Engineer: The target is a bacterial PIN domain-containing protein: MTYLLDTHALLWALTDPSRLGPHAHEVLVNRSSSIVVSAVTAWEIATKHRLGKLPQADALLGAYGRHLDRLGAERLPVSEEHALLAGRLDWAHRDPFDRMLAAQAILESLTLVTADEAFTSLPGITLLW

The starting nanobody is: EVQLVESGGGVVQPGGSLRLSCAASGFTFSTYPDYWYRQAAGIERELIAAIMSDGDTYYVDSVKGRFTISRDNSENTMYLQMNSLRAEDTGLYYCARIWAIPEGGIHYLELIWGQGTLVTVSS

The predicted pose of the binder on its target:
Amino acid sequence: MTYLLDTHALLWALTDPSRLGPHAHEVLVNRSSSIVVSAVTAWEIATKHRLGKLPQADALLGAYGRHLDRLGAERLPVSEEHALLAGRLDWAHRDPFDRMLAAQAILESLTLVTADEAFTSLPGITLLW
Amino acid sequence: EVQLVESGGGVVQPGGSLRLSCAASGFTFSTYPDYWYRQAAGIERELIAAIMSDGDTYYVDSVKGRFTISRDNSENTMYLQMNSLRAEDTGLYYCARIWAIPEGGIHYLELIWGQGTLVTVSS
């Protein structure tokens, strides 16, 4: 199975794993899991850290690529198709980071690892926590 | 040296009960969840129950209402109470726990496993 981490799932996996759900923990420790992290997550973390909203991300940002490598994460760049669907989703949720993650999960057939209830209203997406 | 040892498995008739124990040594209970998995023949291990650091519990639908996970911190032991056992509950039962290795403000998660205890529900 191939899993896309939402931004807080990645942040908590590396900075406060006690906040992960039990299925998210199992996915992260299972050597057979394929973990994917979007380029959008890097943008979201860097943005929120600059704004003072994620001080706990300081160590992660200091060596972002190394930490993702050690997690075994595959990086997913943003394509035109991802961006177009993110903009077009028939979904009242306005957060552009979340809309992009949803679009990528749908188009790439990924299970989104998230605790955010907003995604439950979106058809065509598989969620896990 | 960190170890988990399961015990309490055995042969039981359908509808019976067993209590499994998972004794931990080389560490104390952590701030992270602990788990019970099971493995039926020819199938990968599946998560069946979890207990979070705050005491909240999770169960897969097939065992919900029949199995109860608990911890006794004074004995450094986790338990799985299994009631109303069915033939499909037959398998090898493992406890597992998260070990988070801190490294400069970052944690790396690993699972530590026991060797398993066999439960056989004979019809």

Analyst: All structures and binding outcomes here are computed predictions, not measurements.

Engineer: Numbering sequentially along each chain, the first trial makes His107→Phe and Glu110→Lys in the binder's CDR3. Is this variant predicted to be the better binder?

Analyst: Yes, predicted better, and it becomes the working design. The starting nanobody has no reliable placement, but now Phe107 lies against target Leu14, Thr15 and Pro17, with a backbone-to-backbone hydrogen bond to Leu14. Lys110 only grazes target Val29. A nonpolar ring plausibly suits the leucine and proline, though either mutation could be responsible.

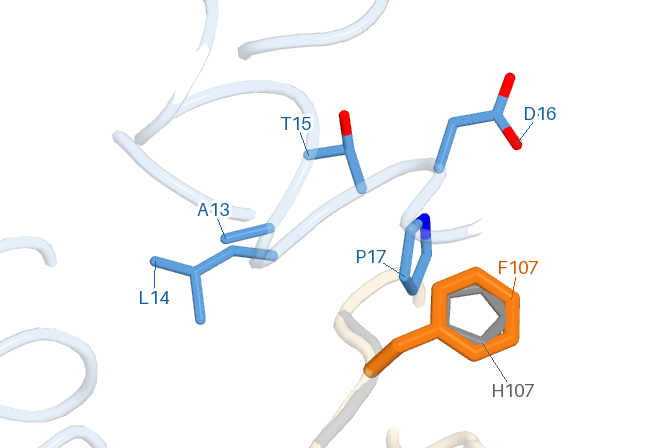
His107→Phe beside target Ala13 to Pro17, with the old side chain gray, the new one orange and target residues blue. Here and below, any dashes link polar atoms that lie close in one sampled model; some don't hold up in repeat predictions, and the text doesn't count them.

Engineer: How would Tyr35→Asn in CDR1 and Leu111→Arg in CDR3 change engagement with the target?

Analyst: They strengthen predicted engagement, and both are kept. Arg111 retains leucine's contact with target Val29 and adds a salt bridge to target Glu26. Asn35 gives up tyrosine's faint contacts, while binder Tyr37 and Tyr58 gain hydrogen bonds to target Glu26 and His23, respectively. Charge pairing and a closer fit may both contribute.

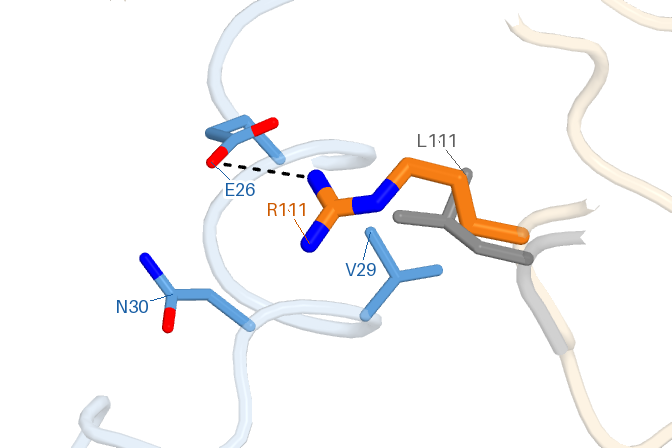
Leu111→Arg with target Glu26, Val29 and Asn30.

Engineer: Are Leu109→Trp and Arg111→Trp, both in CDR3, harmful or helpful to the complex?

Analyst: Very harmful in the prediction. The binder no longer has a dependable position. In the working design, Leu109 nestles against target Pro17, Leu28 and Val29, where tryptophan may be too bulky. Trp111 also lacks the charge to pair with target Glu26.

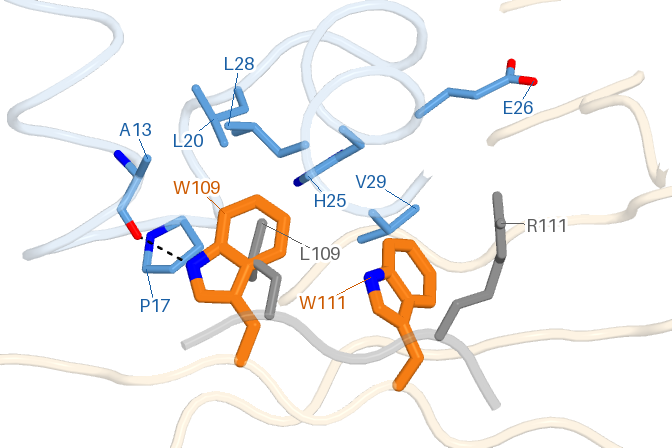
Leu109→Trp and Arg111→Trp with target Pro17, Glu26, Leu28 and Val29.

Engineer: Is a variant with Gly105→Thr and Tyr108→Arg in CDR3 predicted to bind better?

Analyst: No, predicted worse. Tyr108 hydrogen-bonds to target His67 and leans on target Arg70, whereas Arg108 sits near target Arg31, where like charges probably repel. Binder residues 106, 107 and 109 also lose some nonpolar contact. Position 105 just brushes target Ala59 either way.

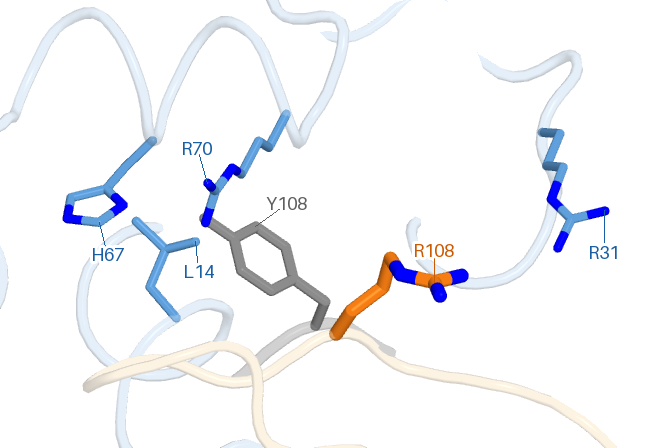
Tyr108→Arg with target Leu14, Arg31, His67 and Arg70.

Engineer: How would Ser53→His in CDR2 and Phe107→Met in CDR3 change engagement?

Analyst: They weaken predicted engagement, and the contacts don't show why. Met107 keeps phenylalanine's partners, and His53 turns a faint touch on target Ser18 into closer contact and a hydrogen bond to its backbone. A flexible methionine may simply fit less snugly than a flat ring.

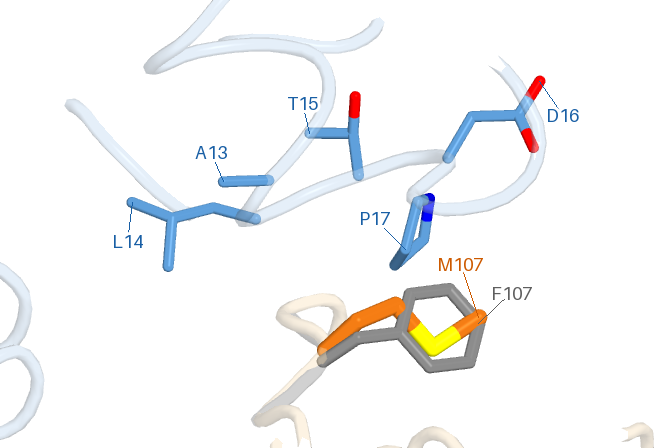
Phe107→Met with target Leu14, Thr15 and Pro17.

Engineer: Do Tyr58→Trp in CDR2 and Phe107→Ile in CDR3 harm or help the complex?

Analyst: They are predicted to harm it greatly, leaving no trustworthy binding arrangement. Tyr58 rests against target Pro22 and His23 and hydrogen-bonds to the histidine, which the larger tryptophan may not reproduce. Isoleucine branches near the backbone and might disturb the hydrogen bond to target Leu14.

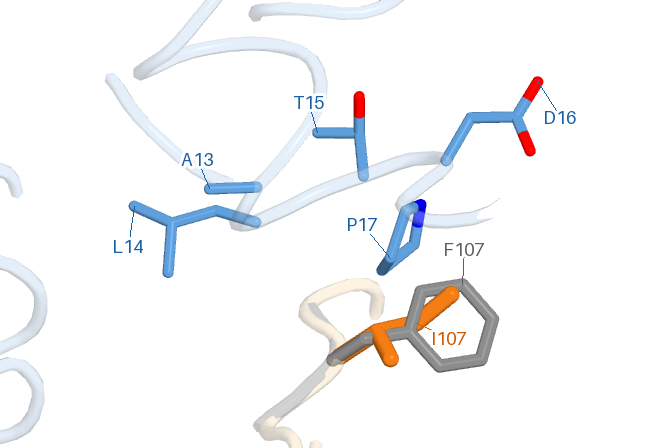
Phe107→Ile with target Leu14, Thr15 and Pro17.

Engineer: Do Thr31→Asn in CDR1 and Arg111→Leu in CDR3 make a better predicted binder?

Analyst: No, a worse one. Leu111 still meets target Val29, but target Glu26 loses both the salt bridge and the hydrogen bond from binder Tyr37. Asn31 adds only a glancing contact with target Ser18. This suggests that nonpolar contact alone cannot replace arginine.

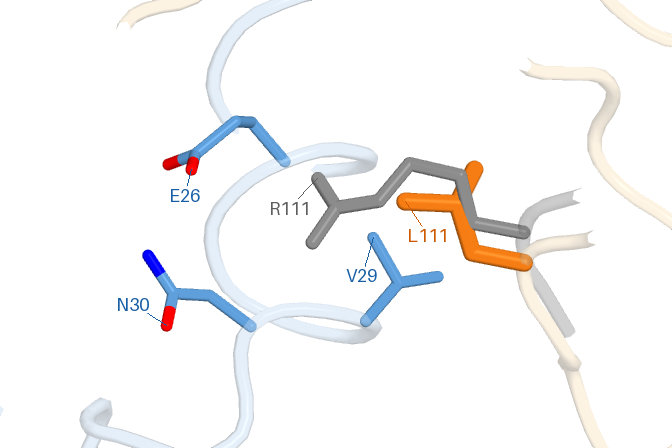
Arg111→Leu with target Glu26, Val29 and Asn30.

Engineer: What would Phe107→Leu and Tyr108→Thr in CDR3 do to engagement?

Analyst: They sharply weaken it in the prediction, and the binder cannot be placed reliably. The rings being replaced reach from target Leu14 and Pro17 across to His67 and Arg70. Smaller side chains probably cannot span that surface, though their separate effects are unknown.

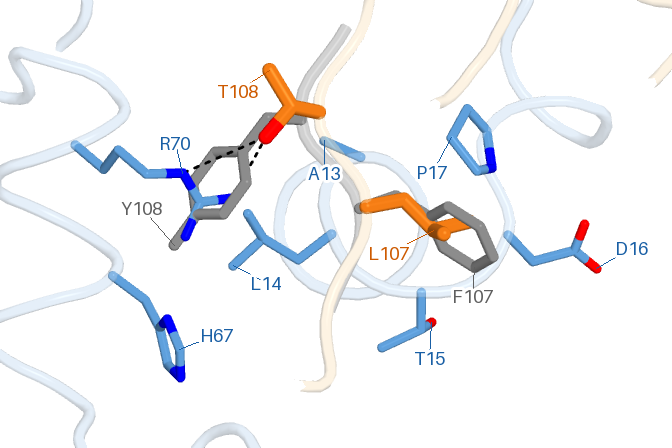
Phe107→Leu and Tyr108→Thr with target Leu14, Pro17, His67 and Arg70.

Engineer: Are Glu103→Trp and Tyr108→Glu in CDR3 harmful or helpful?

Analyst: Predicted to be very harmful, with no settled position on the target. Target Arg70 ordinarily has a salt bridge with Glu103 and contact with Tyr108, which also bonds to target His67. Both partners are replaced, and moving the negative charge to 108 apparently does not compensate.

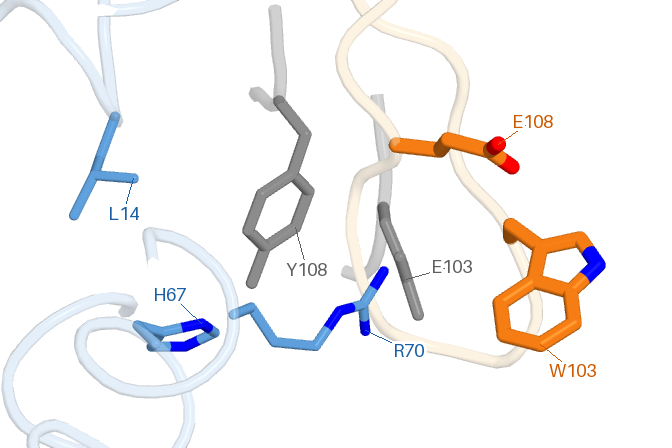
Glu103→Trp and Tyr108→Glu, overlaid on the earlier design's pose, with target Leu14, His67 and Arg70.

Engineer: Is the variant with Pro33→Ala in CDR1 and Trp99→Tyr in CDR3 predicted to bind better?

Analyst: Yes, predicted far better, and it becomes the working design. The contacts explain little: Ala33 touches target His25 more lightly than proline does, and neither residue at 99 holds a steady target contact. Binder framework Leu47 gains contact with target Glu26, while binder Leu109 loses target Val29. The smaller side chains may let the loops settle more favorably.

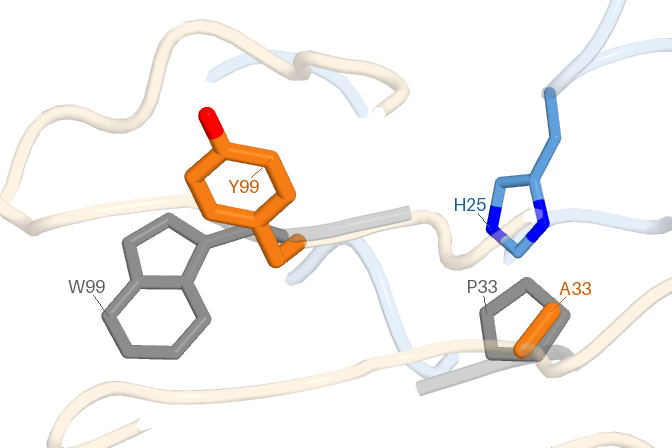
Pro33→Ala and Trp99→Tyr with target His25.

Engineer: How would Phe107→Val and Leu109→Phe in CDR3 change engagement?

Analyst: They greatly weaken predicted engagement, and the binder's placement becomes uncertain. Phe107 and Leu109 both rest on target Pro17, with Leu109 also reaching target Leu28. Valine may cover too little, while phenylalanine may crowd the space that leucine fills.

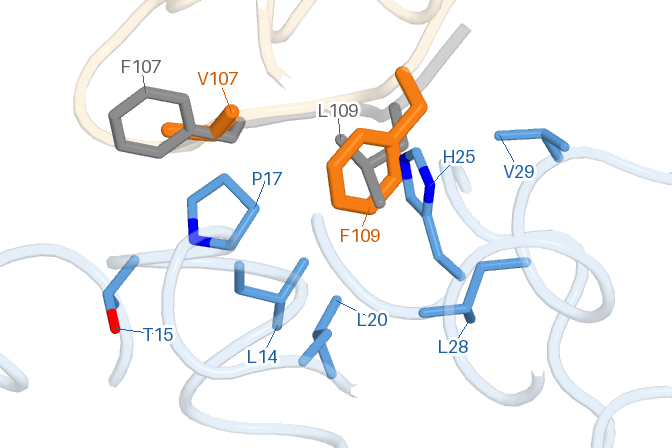
Phe107→Val and Leu109→Phe with target Leu14, Pro17 and Leu28.

Engineer: Would Lys110→Glu and Arg111→Ile in CDR3 harm or help?

Analyst: They are expected to harm the complex. Ile111 keeps target Val29 but cannot form the salt bridge to target Glu26, which also loses contact with binder Leu47. Glu110 stays peripheral, skimming target Val29 and Arg31. The missing charge pair is again a plausible cause.

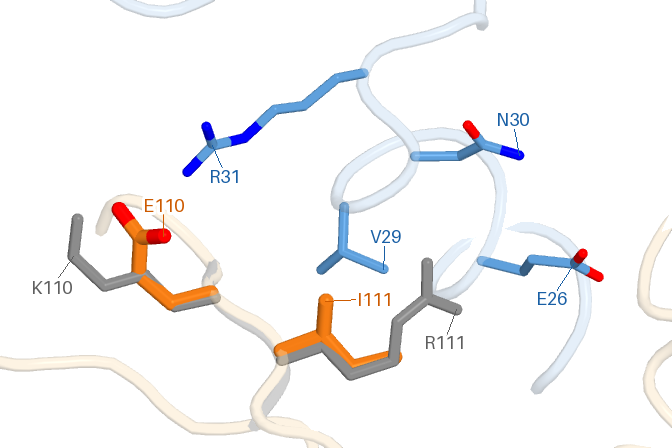
Lys110→Glu and Arg111→Ile with target Glu26, Val29 and Arg31.

Engineer: Are Gly104→Met and Ile106→Trp in CDR3 predicted to improve binding?

Analyst: No, predicted far worse. Ile106 fits among target Leu14, Ala59, Leu60 and His67. Tryptophan gains a hydrogen bond to that histidine but loses Ala59 and Leu60, probably a poor trade. Met104 makes no lasting contact, and replacing glycine, which grazes target Ala59, may also restrict the loop.

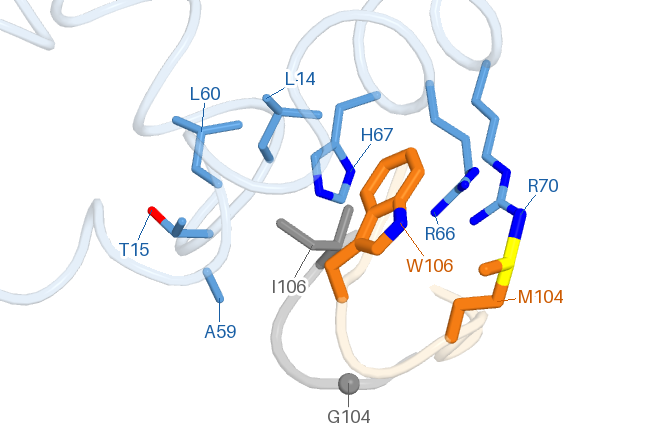
Gly104→Met and Ile106→Trp with target Leu14, Ala59, Leu60 and His67.

Engineer: How would Ala33→Ser in CDR1 and Phe107→Tyr in CDR3 affect engagement?

Analyst: They weaken it in the prediction. Tyr107 preserves phenylalanine's contacts, and Ser33 brushes target His25 as alanine does. Binder Leu47 loses target Glu26, hinting at a shift in fit, but the contacts don't identify which mutation is responsible.

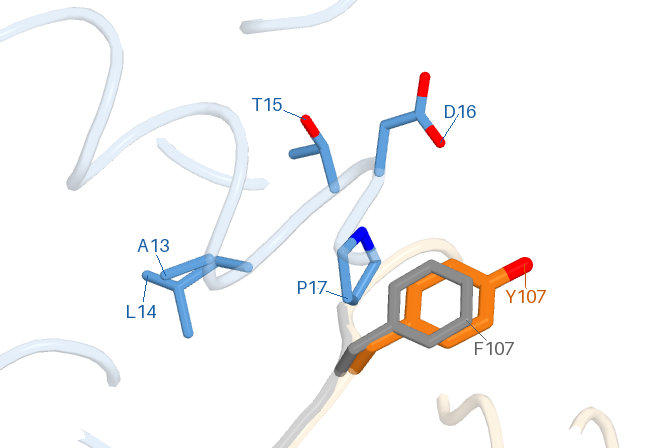
Phe107→Tyr with target Leu14, Thr15 and Pro17.

Engineer: Is Phe107→Tyr harmful or helpful when paired instead with Tyr32→Phe in CDR1?

Analyst: Neither; it is predicted to be roughly neutral, so the working design stays. Phe32 lies against target Pro17 and Ser18 as tyrosine does, and Tyr107 again keeps its position's contacts. Either ring seems acceptable at both sites. That points toward Ser33 in the previous trial, unless Phe32 offsets a cost here.

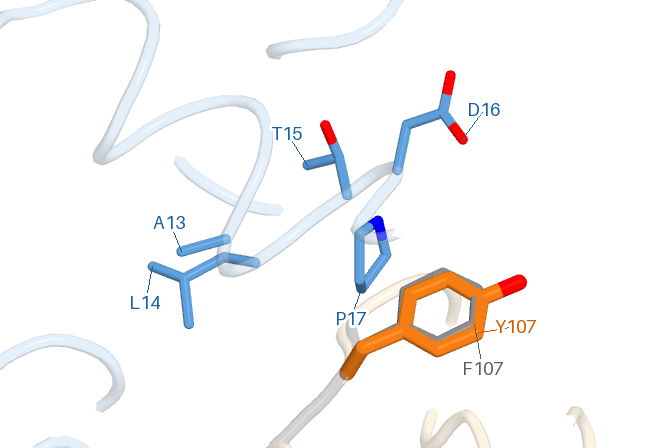
Phe107→Tyr beside target Ala13 to Pro17.

Engineer: Is a variant with Met52→His in CDR2 and Leu109→Trp in CDR3 predicted to be the better binder?

Analyst: No, predicted far worse, with no reliable placement. Met52 covers target Gly21 and Pro22, which may suit polar histidine poorly. Trp109 again puts a large ring where leucine meets target Pro17 and Leu28. Crowding is plausible, although position 109 never changes alone.

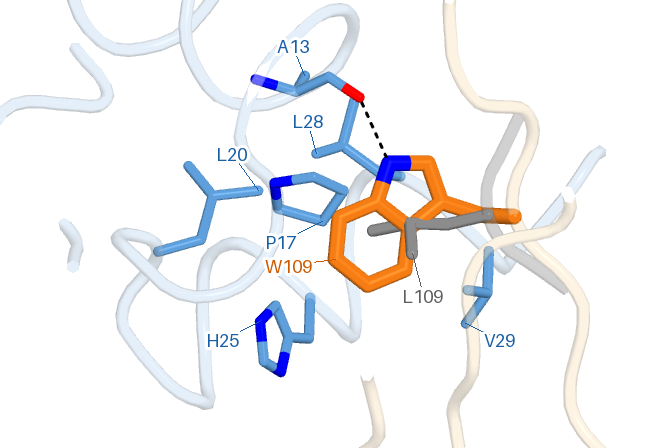
Leu109→Trp with target Pro17, Leu20, Leu28 and Val29.

Engineer: Which design is best overall?

Analyst: The one carrying Pro33→Ala, Tyr35→Asn, Trp99→Tyr, His107→Phe, Glu110→Lys and Leu111→Arg. It has a confidently modelled interface and is predicted to bind far better than the start: EVQLVESGGGVVQPGGSLRLSCAASGFTFSTYADNWYRQAAGIERELIAAIMSDGDTYYVDSVKGRFTISRDNSENTMYLQMNSLRAEDTGLYYCARIYAIPEGGIFYLKRIWGQGTLVTVSS

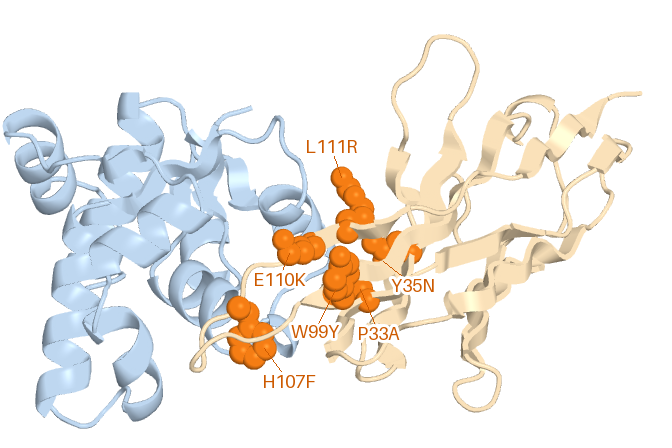
The final complex, with the target pale blue, the binder pale orange and side chains that differ from the start as orange spheres.

Engineer: What does this target want from a binder?

Analyst: The predictions favor a CDR3 with a closely fitted nonpolar center: isoleucine at 106 against target Leu14, Ala59 and Leu60, phenylalanine or perhaps tyrosine at 107 with its backbone bonded to target Leu14, and leucine at 109 beside target Pro17 and Leu28. Around it, they favor Tyr108 bonding to target His67, Glu103 pairing with target Arg70, and Arg111 pairing with target Glu26.

Binder Tyr37 and Tyr58 add hydrogen bonds, while an aromatic ring at 32, Leu47, Met52 and Ile98 extend the contact surface. Ala33 and Tyr99 are favored together despite little direct contact.

Because the mutations come in pairs, individual preferences are inferences. The predictions argue against bulky rings at 106 or 109, non-aromatic residues at 107 or 108, and losing the positive charge at 111.